# Substitutions in a minibinder against elongation factor 1-delta

Target, elongation factor 1-delta: PMRQVEPPKKVAAAAAVYDEDDDIDLFGSDEEDDKEAARLREERLRQYAEKKAKKPALVAKSSILLDVKPWDDETDMAQLEACVRSVQLDGLTWGASKLVPVGYGIRKLQIQCVVEDDKVGTDMLEEEITKFEEHVQSVDIAAFNKI

Starting minibinder: SVEERIVDELVYLYRETGDKERVIDRFVELLIENELIRERKIKLRMLIRFGRRAGLSHDEILIRYQLVRIKVARYLASQ

Backbone model:
């Protein structure tokens, strides 16, 4: 009987057929097969270690879509957008925007940004944007997606 | 400044009466007296400052602003 295994351990199921799912390492193999399996296992362990050592540094980010509403239909929406874009925070990048009608001649500014989650919160964005009191009546989060 | 005096008077009136409608009527009177009836940004700024000092929510300030606009429009139409 064979103690061979392919790379099975897998502990892993497969294998290639056994590389992932072959826990059929339960049986023996001849000496040449044992050496081959040992080299294969060693190579896989080395590849795994190389992948772990190359883990990228991840910076958690989110895409946020904000609705910024003016006080009335006479608000200069170009100036309102300029005010919003003037907000600069570490970890904040402004993206695309558009004006969206909301009734009664009033348009809201819908503007996207990307933030680093551990540097910029939605409360910070709302606080900074509402400081433009003569243009901005309110700010709402229209969408929030981790990316 | 004239703006500070107007806001101070409105805050005082509100604290004495609790009457938001009376404050709005008084505000319009003061705008007429001080020739500010057509100065949109100045009116908005004063009303925002009043509302914040009076403890009004954003929604309440918006309602008060729309009432001021209506009353100003009626006054101007009557001239």
């Amino acid at each position: 009987p064979m103690r061979q295994v392919e790379p099975p351990k897998k502990v892993a199921a497969a294998a290639a057929v056994y590389d992932e799912d072959d826990d059929i390492d339960l049986f023996g193999s001849d000496e040449e097969d044992d050496k081959e399996a040992a080299r294969l296992r060693e190579e896989r362990l080395r590849q795994y270690a190389e992948k772990k050592a190359k883990k990228p540094a991840l910076v958690a980010k989110s895409s946020i879509l904000l609705d910024v509403k003016p006080w009335d239909d006479e608000t200069d929406m170009a100036q309102l957008e300029a005010c919003v874009r003037s907000v600069q925070l570490d970890g904040l990048t402004w993206g695309a925007s558009k004006l969206v009608p909301v009734g009664y001649g009033i348009r809201k500014l819908q503007i996207q940004c990307v933030v680093e989650d551990d540097k910029v919160g939605t409360d910070m964005l709302e606080e900074e944007i509402t400081k433009f009191e003569e243009h901005v009546q309110s700010v709402d989060i229209a969408a929030f997606n981790k990316i | 400044s004239v703006e500070e005096r107007i806001v101070d008077e409105l805050v005082y009136l509100y604290r004495e009466t609790g009457d938001k409608e009376r404050v709005i009527d008084r505000f319009v009177e003061l705008l007429i007296e001080n020739e500010l009836i057509r100065e949109r940004k100045i009116k908005l700024r004063m009303l925002i400052r009043f509302g914040r000092r009076a403890g009004l929510s954003h929604d309440e300030i918006l309602i008060r602003y729309q009432l001021v606009r209506i009353k100003v429009a009626r006054y101007l139409a009557s001239q």

All structures, and all gains or losses in binding, were computed rather than measured.

(1) Ile61Tyr replaced an isoleucine in binder helix 4 that lay against target Trp71. The mutant was predicted to bind far worse than its parent, the starting design. It could not be placed reliably on the target, possibly because a rigid aromatic ring did not fit beside the tryptophan.

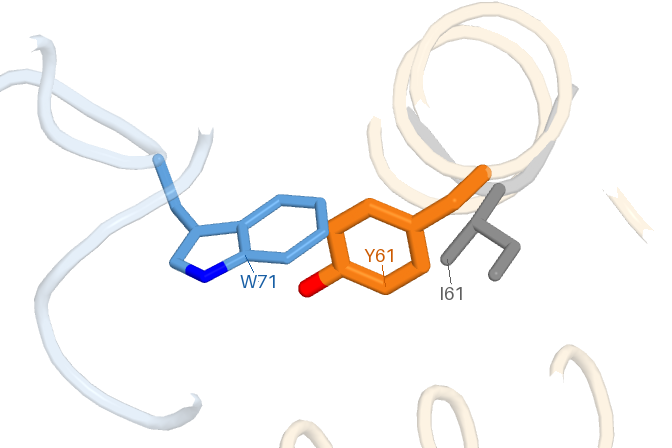
Ile61Tyr overlaid on the parent's pose, with the old side chain gray, the new one orange and target Trp71 blue. Throughout, dashed lines are the polar contacts of just the one model drawn; some don't hold up in repeat predictions, and the text doesn't count them.

(2) Ile48Arg altered a helix 3 residue that touched target Trp71 and Glu133. The modelled interaction became weaker, and no dependable binding mode emerged. Although arginine can pair with glutamate, compact nonpolar packing probably mattered more here.

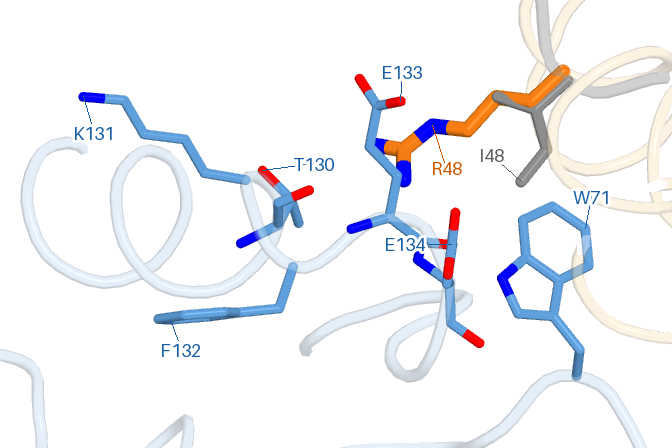
Ile48Arg overlaid on the parent's pose, near target Trp71, Glu133 and Glu134.

(3) Tyr65Thr removed a helix 4 ring that contacted target Trp71 and Asp72 and hydrogen-bonded to the latter. This was predicted to diminish binding. The mutant's placement was uncertain, but threonine was probably too short to maintain those contacts.

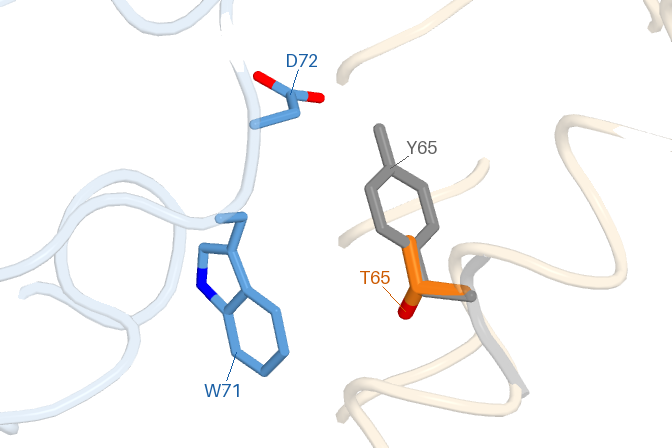
Tyr65Thr overlaid on the parent's pose, with target Trp71 and Asp72.

(4) Ile48Asn was combined with Arg69Lys. Ile48 had touched target Trp71 and Glu133, while Arg69, in helix 4, had formed a salt bridge with target Asp73. The mutant was predicted to bind worse and gave no reliable complex. Loss of nonpolar surface at position 48 would agree with mutant 2, although the two effects could not be separated.

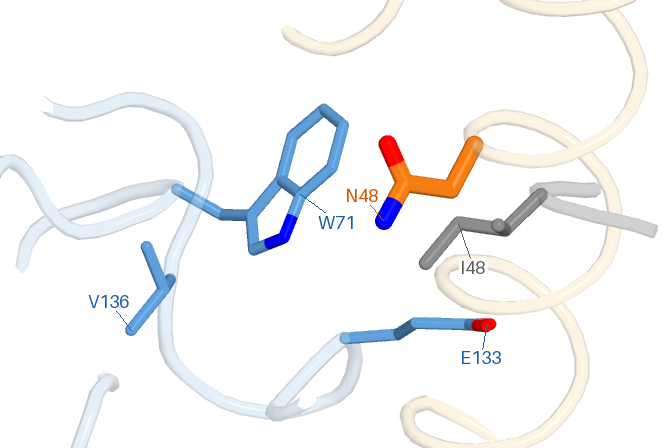
Ile48Asn with target Trp71, Glu133 and Val136.

(5) Arg40His was paired with Arg69Lys. In helix 3, Arg40 had made salt bridges to target Asp72 and Glu74 and a hydrogen bond to Thr75, while Arg69 engaged Asp73 of the same target loop. Predicted binding fell, and the new contacts could not be assigned. The acidic loop may have favored arginine's reach and multiple hydrogen-bond donors at either or both positions.

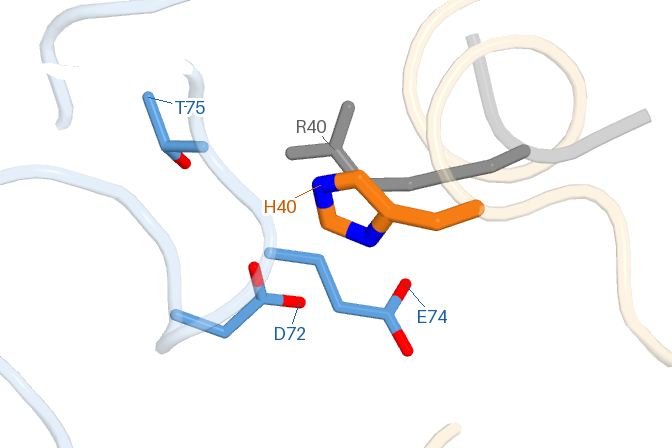
Arg40His with target Asp72, Glu74 and Thr75.

(6) Lys43Tyr changed a helix 3 residue with no consistent target contact. It was predicted to boost binding, and the mutant became the parent. Tyr43 made no lasting contact either. Elsewhere, binder Arg69 added salt bridges to target Asp72 and Glu74, binder His58 gained a backbone hydrogen bond with target Gln137, and binder Arg40 lost its bond to target Thr75. The benefit appeared indirect, perhaps arising from how the helices were seated.

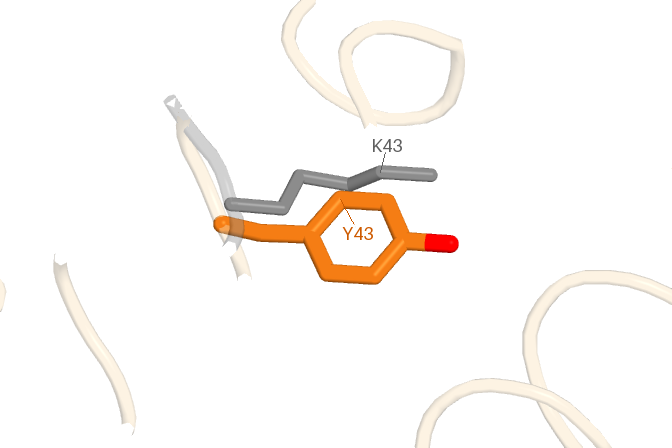
Lys43Tyr, with no target residue near enough to show.

(7) Arg45Val, in helix 3, removed packing and a salt bridge with target Glu134, while Asp59Arg, in helix 4, replaced a hydrogen-bond partner of target Gln137. The modelled interaction weakened. Val45 only grazed Glu134, Arg59 found no stable partner, and binder His58 lost its bond to Gln137. A new salt bridge from binder Arg49 to target Glu133 apparently did not offset these losses.

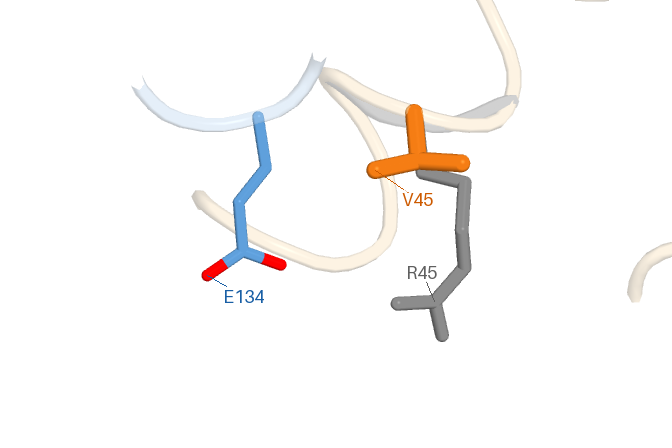
Arg45Val beside target Glu134, with the parent overlaid on the mutant's pose.

(8) Leu44His and Asp59Asn changed, respectively, a helix 3 leucine resting on target Trp71 and the aspartate bonded to target Gln137. The pair was predicted to diminish binding greatly, and no trustworthy complex was obtained. A polar ring beside Trp71 was a plausible cause, but the lost charge at position 59 may have contributed.

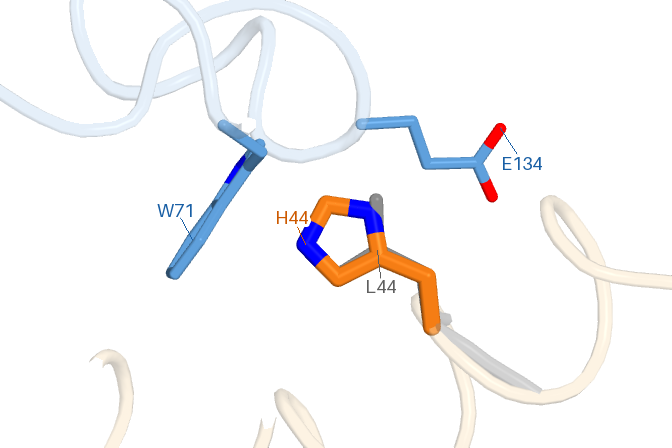
Leu44His overlaid on the parent's pose, with target Trp71 and Glu134.

(9) Arg40Tyr replaced the arginine that paired with target Asp72 and Glu74. The mutant was predicted to bind far worse and had no well-defined position on the target. Neutral tyrosine could not form those salt bridges, which suggested that positive charge mattered here.

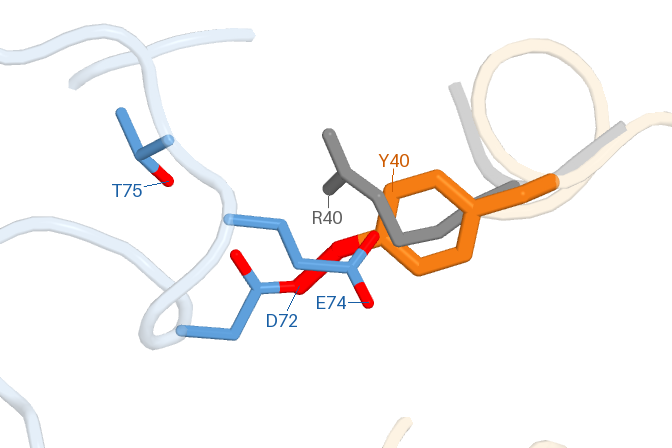
Arg40Tyr with target Asp72, Glu74 and Thr75.

(10) Leu44Ile altered a contact with target Trp71, and the accompanying Ile70Arg changed a helix 4 residue with no persistent target contact. The modelled interaction became much weaker, leaving the interface unresolved. Different branching at position 44, the added charge at position 70, or both could have disturbed packing.

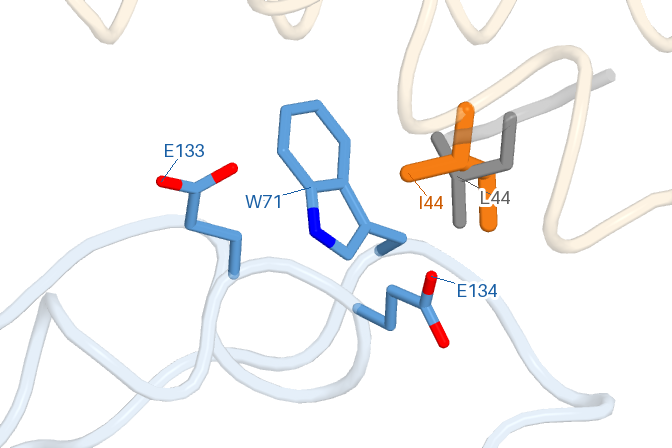
Leu44Ile with target Trp71, Glu133 and Glu134.

(11) Leu44Phe was tested with Arg69Asn. In the parent, Leu44 touched target Trp71, and Arg69 formed salt bridges with target Asp72, Asp73 and Glu74. Predicted binding dropped sharply, with no reliable binding mode. Phenylalanine may have crowded the tryptophan, and short, neutral asparagine could not replace the salt bridges, but neither effect was isolated.

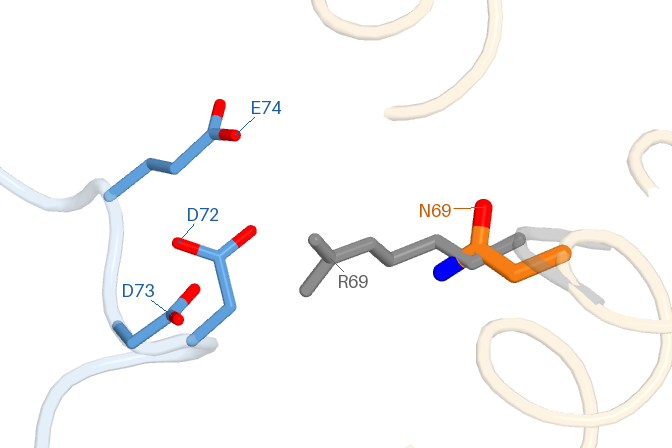
Arg69Asn with target Asp72, Asp73 and Glu74.

(12) Leu47Phe enlarged a helix 3 residue that had no regular contact with the target. This mutant was predicted to bind better and became the parent. Phe47 also lacked a stable contact, but binder Arg40, Leu44 and His58 gained packing against target Asp72, Glu134 and Trp71, respectively. Binder Ile48 lost contact with target Glu133, and His58 lost its bond to target Gln137. The larger ring may have acted by repositioning its neighbors.

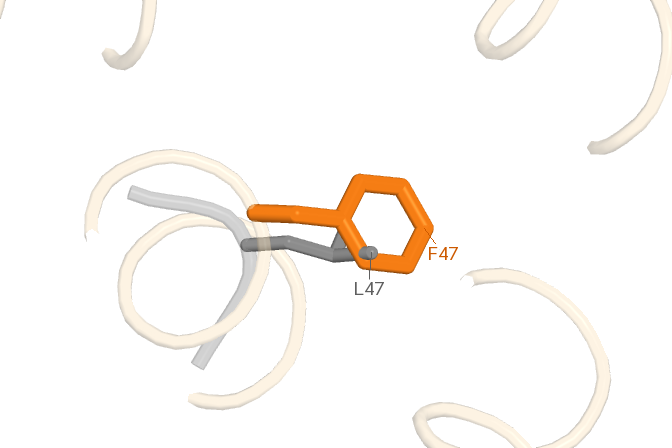
Leu47Phe, with no target residue near enough to show.

(13) Leu62Ala shortened a helix 4 side chain that touched target Trp71 and Gln137. It was predicted to diminish binding. Ala62 reached only Gln137, while binder Leu44 and Arg69 lost packing against target Glu134 and Asp72, respectively. Reduced coverage of the tryptophan was a likely cause.

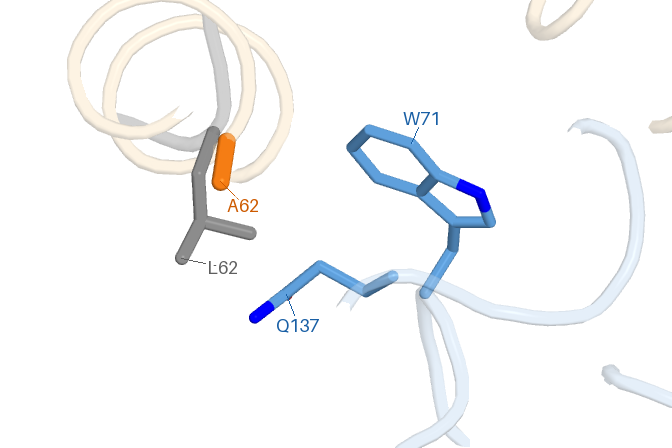
Leu62Ala with target Trp71 and Gln137.

(14) Leu44Ile was tested alone, replacing a leucine that now contacted target Trp71 and Glu134. The modelled interaction became far weaker, and the mutant could not be positioned with confidence. Because the two residues share size and hydrophobicity, the result pointed to shape: isoleucine branches nearer the backbone and may have fitted the helix or interface poorly. This substitution could also have accounted for mutant 10.

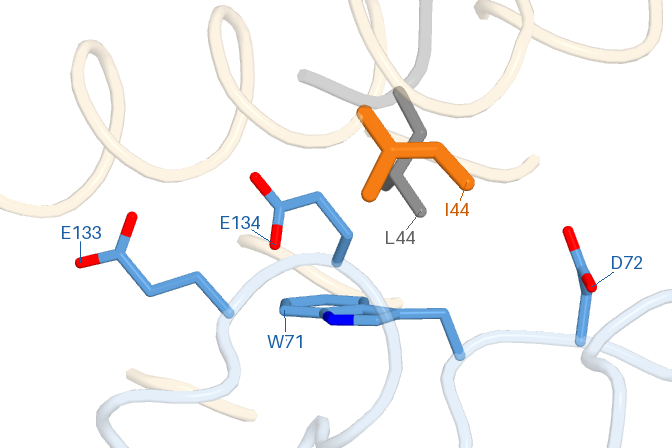
Leu44Ile with target Trp71, Asp72, Glu133 and Glu134.

(15) Ile61Lys was combined with Leu62Ala. Both old residues had lain against target Trp71, and Leu62 had also touched target Gln137. The pair was predicted to boost binding, and both substitutions were retained. Lys61 contacted Trp71, and Ala62 kept only Gln137. Binder Phe47 now reached Trp71, binder Arg40 and Ile48 regained target Thr75 and Glu133, respectively, and the three packing contacts gained in mutant 12 disappeared. Since Leu62Ala alone had lowered predicted binding in the same parent, Lys61 was beneficial, at least beside alanine. Unlike the tyrosine of mutant 1, its flexible chain may have settled along the indole ring, perhaps adding a cation–π interaction.

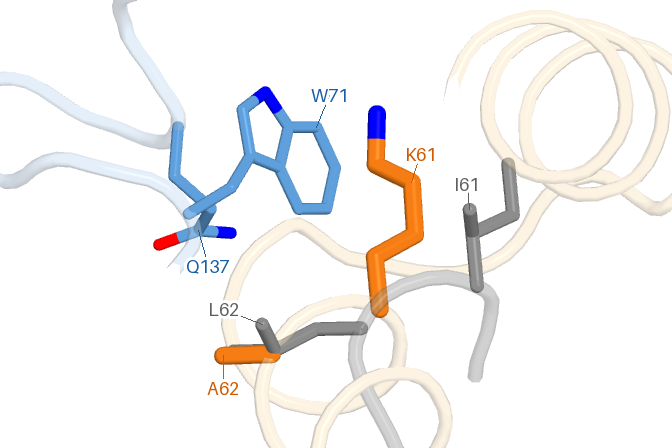
Ile61Lys and Leu62Ala with target Trp71 and Gln137.

(16) Lys41Glu changed a helix 3 residue without a consistent target contact, and Gln66Arg replaced a helix 4 glutamine hydrogen-bonded to the backbone of target Trp71. The modelled interaction grew stronger, and both substitutions were kept. Arg66 lay against target Tyr104, whereas Glu41 had no lasting target partner. Arginine's flat, charged group suits aromatic rings and may have explained the gain, although an indirect effect of Glu41 was not excluded.

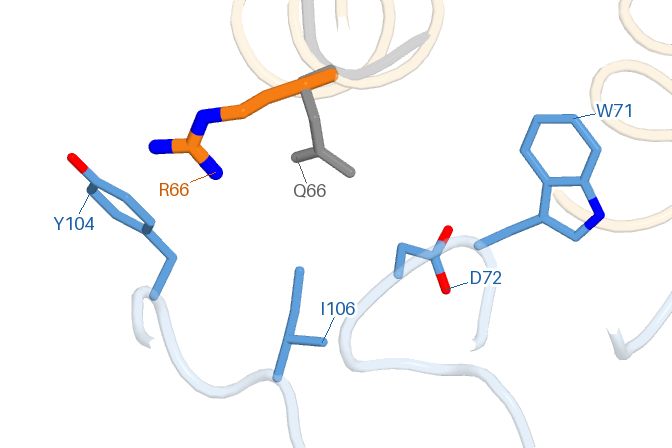
Gln66Arg with target Trp71, Asp72, Tyr104 and Ile106.

Mutant 16 was the best design overall and was predicted to bind far better than the starting minibinder, with a confidently modelled interface. It carried Lys41Glu, Lys43Tyr, Leu47Phe, Ile61Lys, Leu62Ala and Gln66Arg.

Final sequence: SVEERIVDELVYLYRETGDKERVIDRFVELLIENELIREREIYLRMFIRFGRRAGLSHDEKAIRYRLVRIKVARYLASQ

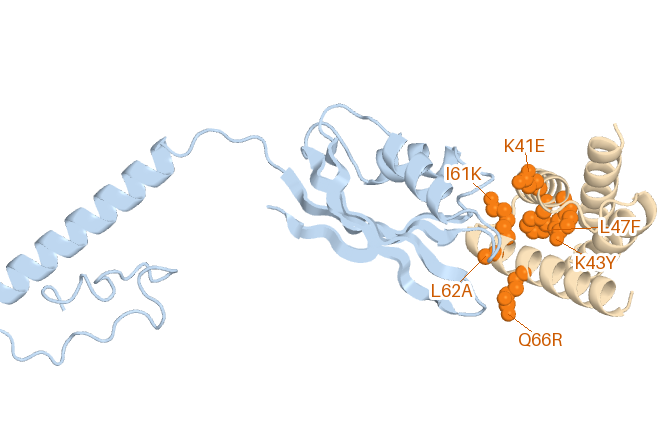
The final complex, with the target pale blue, the binder pale orange and side chains that differ from the start as orange spheres.

The predictions favored a binder that surrounded target Trp71 with well-fitted side chains from helices 3 and 4: leucine at 44, a compact nonpolar residue at 48, aromatic rings at 47 and 65, and lysine at 61 together with alanine at 62. Around this core, they favored arginines at 40 and 69 facing the target's acidic Asp72–Glu74 loop. At the edges of the final model, binder Arg52 paired with target Glu133, binder Arg66 met target Tyr104, and binder His58 engaged target Gln137 and Ser138. Tyrosine at 43 helped without consistently touching the target.

The predictions disfavored tyrosine at 40 or 61, isoleucine at 44, arginine at 48, threonine at 65, and alanine at 62 without Lys61. Every mutant that replaced Leu44 was predicted to bind far worse. Replacements of binder Arg45, Asp59 and Arg69 also accompanied weaker predicted binding, but were tested only in double mutants.